# Mutating an antibody Fv against a Rhizobiaceae DUF982 protein

The target is a DUF982 domain-containing protein from Rhizobiaceae.

Target sequence: MDPRYWSSCVHLRVPPNRLRKVRSTLQAAECLSEWPAAPGEAHLHAVRMCHAVLRHGAPRGVARDAFVLAAKEADIYMERRRRRRAN

Starting Fv, numbered sequentially along each chain: VH: EVQLVESGGGLVQPGGSLRLSCAASGFTYSNNSAHWVRQAPGKGLEWVAYIYFGTGNKYYADSVKGRFTISADTSKNTAYLQMNSLRAEDTAVYYCARDGPDEETDDKWIAYWGQGTLVTVSS VL: DIQMTQSPSSLSASVGDRVTITCRASQSVISYLAWYQQKPGKAPKLLIYSASSLQSGVPSRFSGSRSGTDFTLTISSLQPEDFATYYCQQDIQQPYTFGQGTKVEIK

The two are predicted to dock like this:
């Protein structure tokens, strides 16, 4: 597994029908740069956290958490049950 | 006038050590970071190291990781590169570089460069 | 690591020519791409940051553009002082890799 991937991805439903999986901070930054909604405070915070991870070595979970909040703010976050453990 | 002046280069044997300094002056704003970039004779540019002053976090190219240490003394506006266990392939001109002002760009990362200091690693 | 591939490696041009240099990233770098000019015996100089933003003091004949992972530096009318080597660099993800350079020579 690429060590830059998040331990669990973020799923988006982008209107009208587009489903997206976001697995890394770089992928999140790319999504944020083509954002489907008007940028709010959570969007700006997610951009800053992605920069902090990519450029300043912040823990990647900081960007994932911020990205989830931005996706919720934009109403594109897809609630998913946590993956059941295989064993 | 903005000036970055590197020093500390020279001739050293393989396995030896050098410490490079980069003194900055003439900036009208606080810098956020410092970089070291090197260029082997007749070759292209290679990023070496970066320090973010806000957290002190340090990052290195794989080719130097474990051998080089970047540091800074922001009260003296000076960045350093401690180079240990030097190898022939480390022979290069070493440039220090600094970010631009926040008001001009959020992402103007390597805006100003020093003149470079030559490091030669040879028997 | 993100690979940055410049083309051409070198070119010959005359004063007044339109010159185009390209840089391709092996994966998305968004617009986190800078262009530098370097003359022999001198330090590099920032020309373009954020793919298309002109650095202060750089002549307007220089411009940058992005199409996906392909980036272009254009000199609209080459001047004698523009004969140099040009480098791109991605600055989004360590290691912050440079392209191998493009040498622009007088014809």
């Amino acid at each position: 597994m690429d060590p830059r991937y998040w331990s669990s991805c973020v799923h988006l439903r982008v209107p009208p029908n587009r489903l997206r999986k976001v697995r890394s901070t770089l992928q999140a930054a790319e999504c944020l740069s083509e954002w489907p909604a008007a940028p709010g405070e959570a969007h700006l915070h997610a951009v800053r956290m992605c920069h902090a991870v990519l450029r300043h070595g912040a823990p990647r979970g900081v960007a994932r958490d911020a990205f989830v909040l931005a996706a919720k703010e934009a109403d594109i976050y897809m609630e998913r049950r946590r993956r059941r453990r295989a064993n | 006038e903005v000036q970055l002046v590197e020093s500390g280069g020279g001739l050293v044997q393989p396995g030896g050590s050098l410490r490079l300094s980069c003194a900055a002056s003439g900036f009208t704003y606080s810098n956020n970071s410092a970089h070291w970039v090197r260029q082997a004779p007749g070759k292209g540019l290679e990023w070496v190291a970066y320090i973010y002053f806000g957290t002190g976090n340090k990052y290195y190219a794989d080719s130097v990781k474990g051998r080089f240490t970047i540091s800074a003394d922001t009260s003296k506006n000076t960045a350093y590169l401690q180079m240990n266990s030097l190898r022939a392939e480390d022979t290069a001109v070493y440039y220090c570089a600094r970010d631009g002002p926040d008001e001009e760009t959020d992402d103007k990362w390597i805006a100003y460069w020093g003149q470079g200091t030559l490091v030669t690693v040879s028997s | 690591d993100i690979q940055m591939t410049q083309s051409p490696s070198s070119l010959s041009a005359s004063v007044g020519d339109r010159v185009t240099i390209t840089c391709r990233a092996s994966q998305s770098v968004i617009s986190y791409l800078a262009w530098y000019q370097q003359k022999p015996g001198k330090a590099p100089k920032l020309l373009i940051y954020s793919a298309s933003s002109l650095q202060s003091g750089v002549p307007s004949r220089f411009s940058g553009s992005r199409s996906g992972t392909d980036f272009t530096l254009t000199i609209s009318s080459l001047q004698p002082e523009d004969f140099a080597t040009y480098y791109c660099q991605q600055d989004i993800q360590q290691p912050y890799t440079f392209g191998q350079g493009t040498k622009v020579e007088i014809k």

All structures and outcomes here are computed predictions, and none has been tested experimentally.

## Heavy-chain K108E + light-chain Q94R

Given K108E + Q94R, the model expects weaker binding than for the starting design. Neither original residue holds a steady target contact, and the candidate has no reliable placement. One mutation reverses a charge and the other adds one, but their effects cannot be separated.

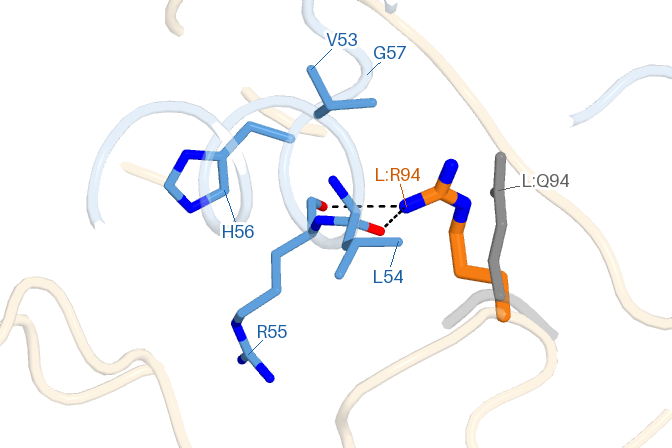
Light-chain Q94R beside target V53 to G57, with the old side chain gray, the new one orange and target residues blue. Throughout, dashed lines are the polar contacts of just the one model drawn; the description keeps to bonds found in a majority of the models.

## Heavy-chain E104A + K108E

Introducing E104A + K108E into the starting design lowers its predicted affinity. Both positions lie in CDR-H3, where neither engages the target consistently. The model cannot settle on a bound arrangement, so contacts offer no explanation.

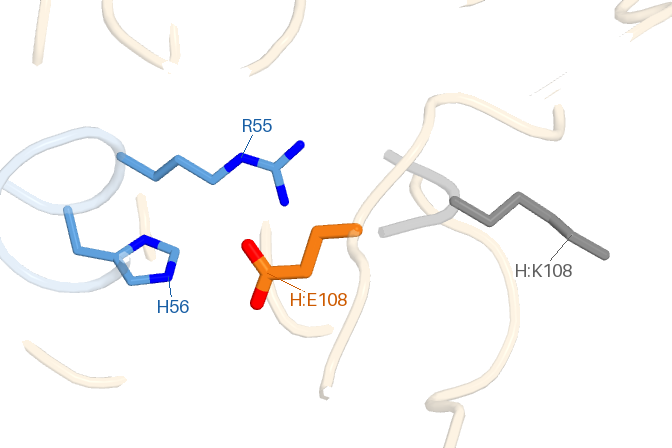
Heavy-chain K108E, overlaid on the earlier design's pose, with target R55 and H56.

## Heavy-chain N32Y + K108E

N32Y + K108E is likely detrimental to binding, relative to the starting design. N32, in CDR-H1, also lacks a steady contact, and the docking is again uncertain. K108E is common to these three candidates, but it has always had a partner, so its own effect remains open.

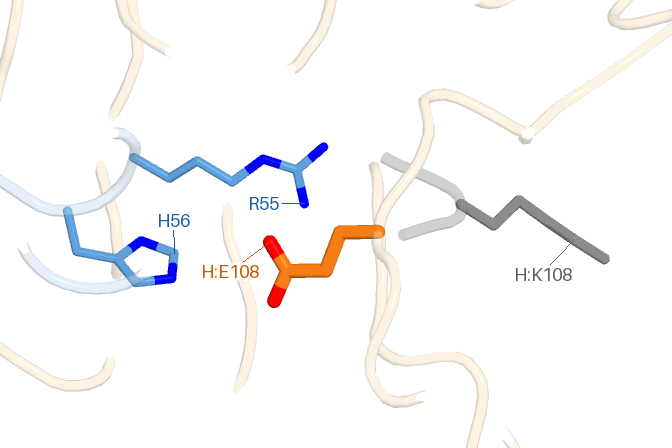
Heavy-chain K108E near target R55 and H56, superimposed on the earlier design's pose.

## Heavy-chain Y50D + light-chain Y32L

In the Y50D + Y32L variant, the predicted hold on the target is weaker. Heavy-chain Y50 hydrogen-bonds to target H56 and the backbone of R55, while light-chain Y32 rests against target H51 and R55. No dependable pose emerges. The much shorter aspartate may be unable to reach the tyrosine's partners, though either mutation could be responsible.

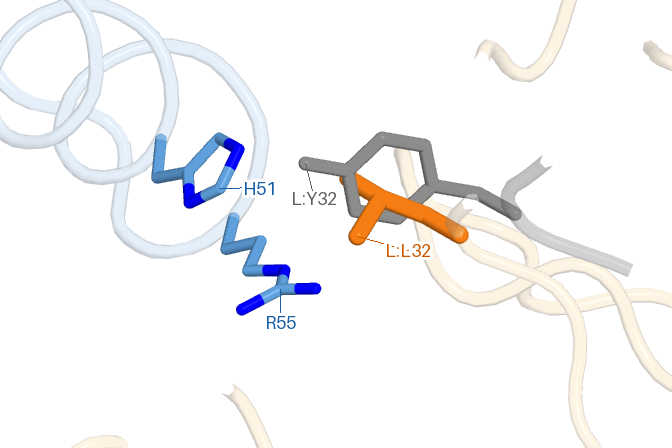
Light-chain Y32L with target H51 and R55.

## Heavy-chain Y59L + light-chain Y32K

With Y59L + Y32K, predicted binding improves. Heavy-chain Y59 lies against target H56 and G57 and hydrogen-bonds to their backbone, whereas leucine only grazes target R55. Light-chain K32 gives up the tyrosine's packing and puts a positive charge near that same arginine.

Both changes look unfavorable, and although heavy-chain N57 gains packing against target H56, the contacts do not readily explain the result. The pair carries forward as the best design so far.

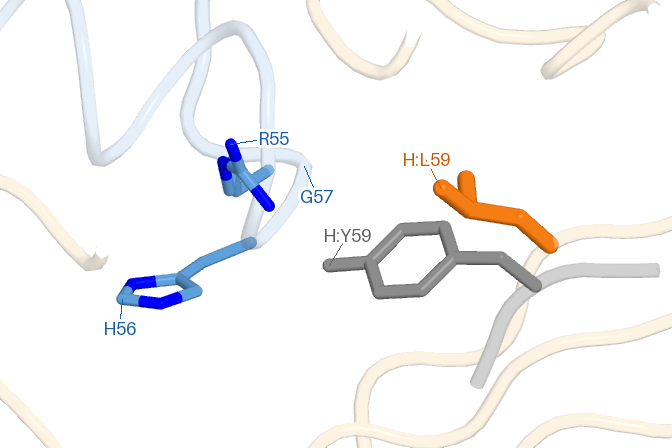
Heavy-chain Y59L with target R55, H56 and G57.

## Heavy-chain D106E + light-chain Q27L

Given D106E + Q27L, the model expects essentially unaltered binding. Heavy-chain D106 brushes target H51 and light-chain Q27 leans on target L26, but neither replacement keeps a steady contact. These contacts therefore seem to contribute little. The best design so far stays as it is.

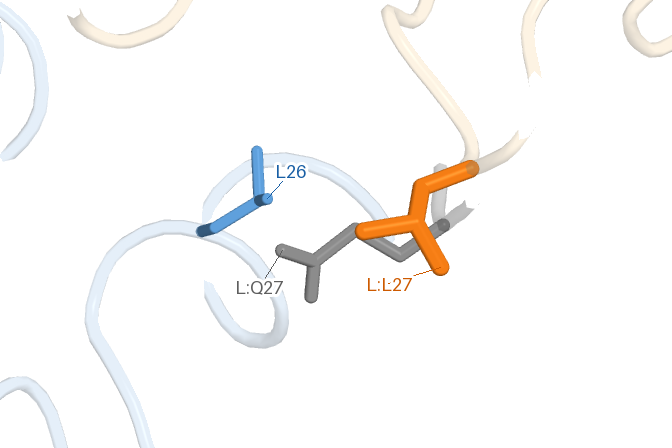
Light-chain Q27L with target L26.

## Heavy-chain Y52S + E104G

Introducing Y52S + E104G lowers predicted affinity. Serine loses the packing of the Y52 ring against target H56, and glycine loses the salt bridge that E104 makes with target R48 in the best design so far. Heavy-chain D106 picks up a hydrogen bond to target H56, apparently too little to compensate. Either loss could matter, as could glycine's added flexibility.

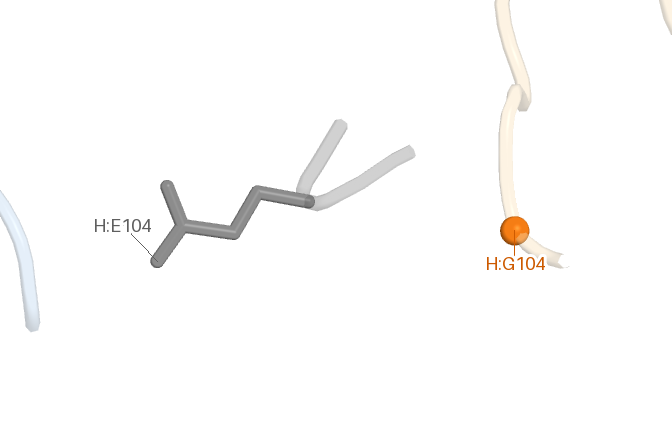
Heavy-chain E104G, with the old binder overlaid on the new pose and no target residue near enough to draw.

## Light-chain Q93A

Q93A is likely detrimental to binding, relative to the best design so far. This CDR-L3 glutamine nestles against target R4 and L54, and with alanine the complex cannot be placed reliably. As the only mutation, it accounts for the decline, perhaps because a methyl group offers neither glutamine's reach nor its polar tip.

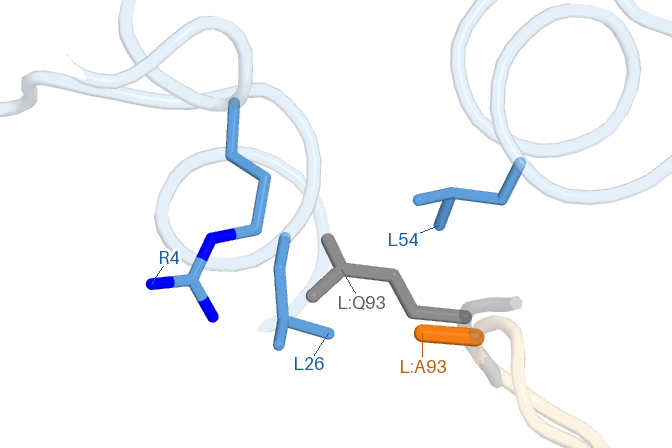
Light-chain Q93A with target R4, L26 and L54.

## Heavy-chain T55E + light-chain I92M

In the T55E + I92M variant, the predicted hold is far weaker, with no trustworthy pose. Heavy-chain T55 only skims target H56, while light-chain I92 sits against target L26 and L54. A compact, branched side chain may fit those leucines better than flexible methionine, but the new charge at heavy-chain 55 could also be to blame.

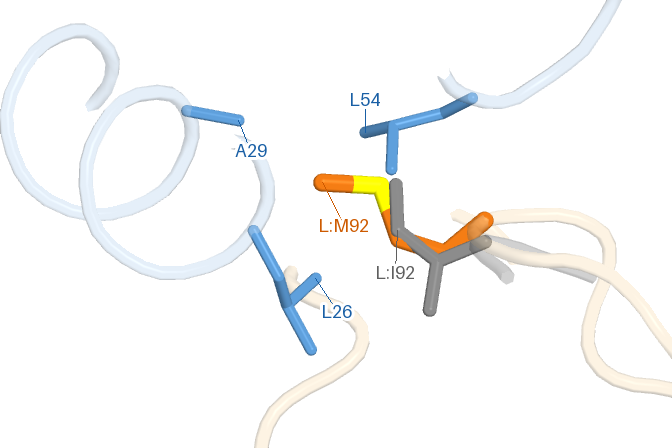
Light-chain I92M with target L26, A29 and L54.

## Heavy-chain K108E

With K108E alone, predicted binding improves. The lysine has no steady contact, but glutamate hydrogen-bonds to target H51 and H56 and packs against H56. A carboxylate is a good acceptor for histidine, and plausibly suits a surface that also carries R55. Light-chain D91 gains packing against target R55 as heavy-chain W109 loses it.

K108E joins the best design so far. Its earlier appearances involved partner mutations and a background without Y59L + Y32K, and either difference could have masked its benefit.

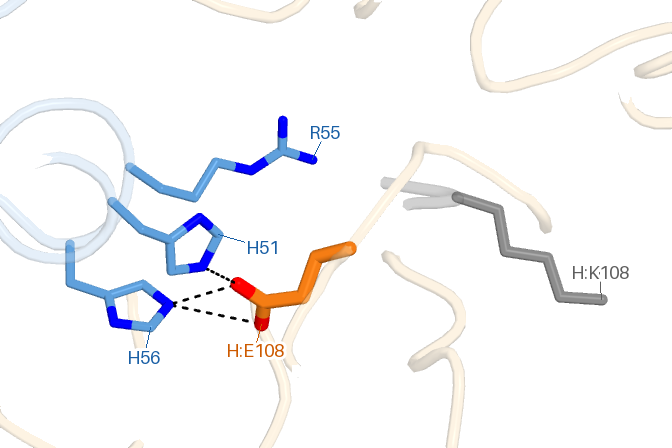
Heavy-chain K108E with target H51, R55 and H56, the old binder overlaid on the new pose.

## Light-chain Q93M

Given Q93M, the model expects diminished binding. Methionine packs against target R4 and L26, just as glutamine now does, and light-chain K32 no longer sits close to the like charge of target R55. These contacts do not explain the drop. Since alanine also fares worse, glutamine's polar amide may matter beyond simply filling space.

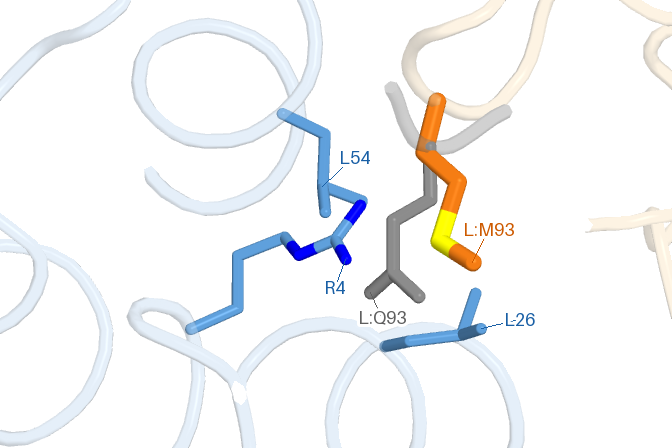
Light-chain Q93M with target R4, L26 and L54.

## Heavy-chain Y50Q + N57L

Introducing Y50Q + N57L sharply lowers predicted affinity and leaves the docking unresolved. In CDR-H2, Y50 and N57 hydrogen-bond to the backbone of target R55 and H56, respectively, and between them pack along R55 to G57. Leucine's side chain cannot hydrogen-bond, and glutamine lacks tyrosine's ring and reach, so the pair probably loosens the grip on this stretch.

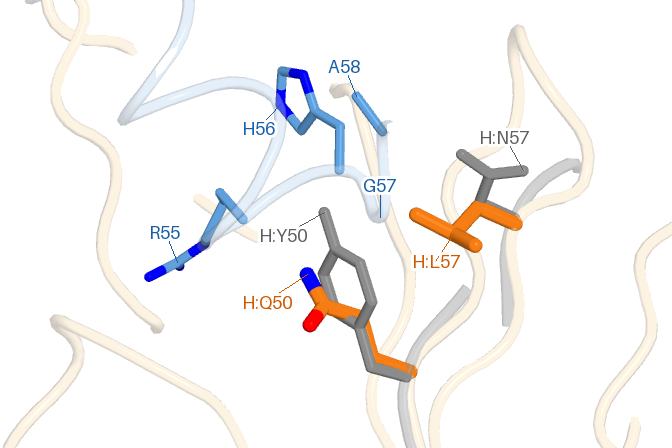
Heavy-chain Y50Q + N57L, overlaid on the earlier design's pose, with target R55 to A58.

## Light-chain I30Y + D91Y

I30Y + D91Y is likely very detrimental to binding, relative to the best design so far. I30 rests on target A29 and E30, while D91 holds target R55 through a salt bridge, a backbone hydrogen bond and packing. The candidate has no convincing pose. Losing the acid is a plausible cause, though either bulky ring could also crowd the interface.

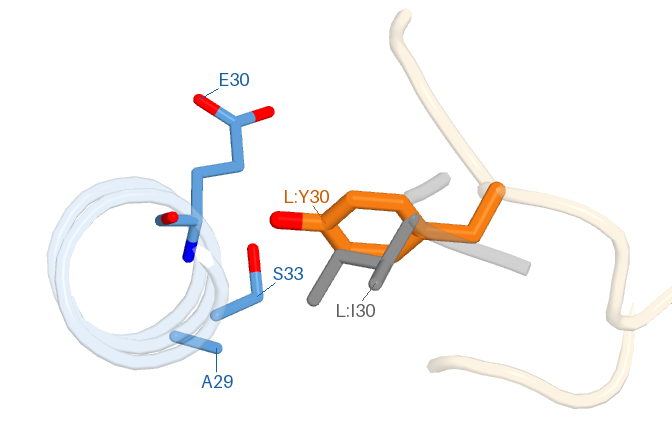
Light-chain I30Y with target A29, E30 and S33.

## Heavy-chain L59Y + E104A

In the L59Y + E104A variant, the predicted hold is stronger. Neither L59 nor E104 has a steady contact by this stage. The restored tyrosine lightly touches target G57, alanine just reaches target R48, and heavy-chain N57 loses its packing against target H56 and G57.

Such slight new contacts do not explain the gain, and neither mutation can take sole credit. Both carry forward, which suggests that the earlier salt bridge to target R48 is dispensable.

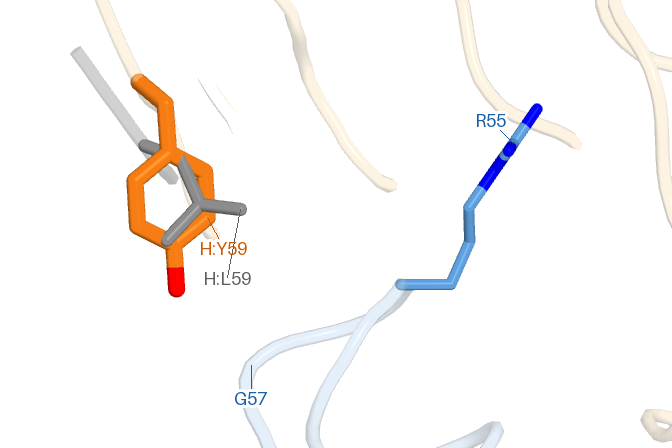
Heavy-chain L59Y with target R55 and G57.

## Heavy-chain D99S + light-chain S28V

With D99S + S28V, predicted binding suffers badly, and no reliable pose is found. Heavy-chain D99 forms a salt bridge with target R55, and light-chain S28 hydrogen-bonds to target E30. Serine lacks the charge and valine lacks the hydroxyl, so either loss, or both, could underlie the decline.

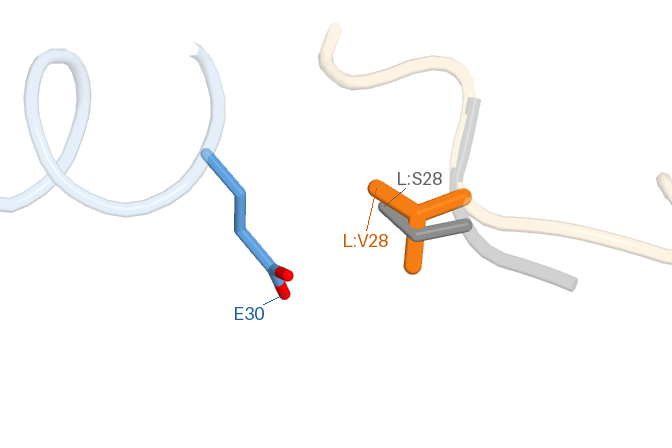
Light-chain S28V with target E30.

## The resulting design

The best design overall carries heavy-chain E104A + K108E and light-chain Y32K, with heavy-chain 59 back to tyrosine. It is predicted to bind far better than the starting design, although confidence in its interface is only moderate.

Final sequence: VH: EVQLVESGGGLVQPGGSLRLSCAASGFTYSNNSAHWVRQAPGKGLEWVAYIYFGTGNKYYADSVKGRFTISADTSKNTAYLQMNSLRAEDTAVYYCARDGPDEATDDEWIAYWGQGTLVTVSS VL: DIQMTQSPSSLSASVGDRVTITCRASQSVISKLAWYQQKPGKAPKLLIYSASSLQSGVPSRFSGSRSGTDFTLTISSLQPEDFATYYCQQDIQQPYTFGQGTKVEIK

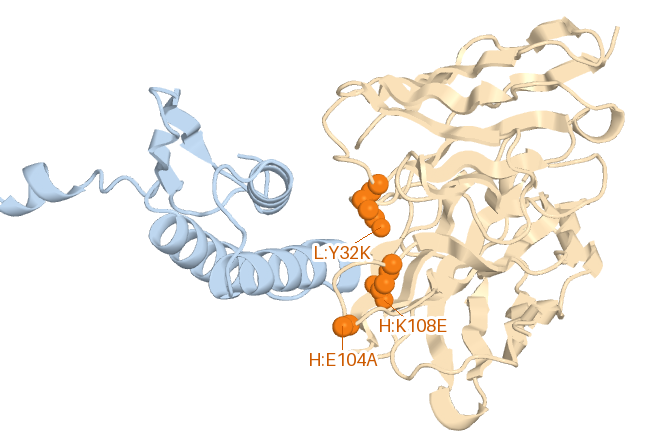
The whole final complex, with the target pale blue, the binder pale orange and side chains that differ from the start as orange spheres.

## What this target wants from a binder

The predictions favor acidic side chains around target R55, H51 and H56. Heavy-chain D99 and light-chain D91 pair with the arginine, and heavy-chain E108, the only gain traced to a single mutation, bridges the histidines. Light-chain K32 is accommodated near R55, but is not shown to help by itself.

They also favor tyrosine at heavy-chain 50 and 52 for packing against target R55 and H56, with heavy-chain Y50, heavy-chain N57 and light-chain Q94 hydrogen-bonding to that stretch of backbone. On the light chain, I30 and I92 supply branched hydrophobic surfaces for target L26, A29 and L54, S28 offers a hydroxyl to target E30, and Q93 meets target R4.

The modelled results argue against alanine or methionine at light-chain 93. Less firmly, because these mutations come in pairs, they argue against removing the acids beside target R55, shrinking heavy-chain Y50 or Y52, replacing the two light-chain isoleucines with longer side chains, or making heavy-chain N57 or light-chain S28 nonpolar.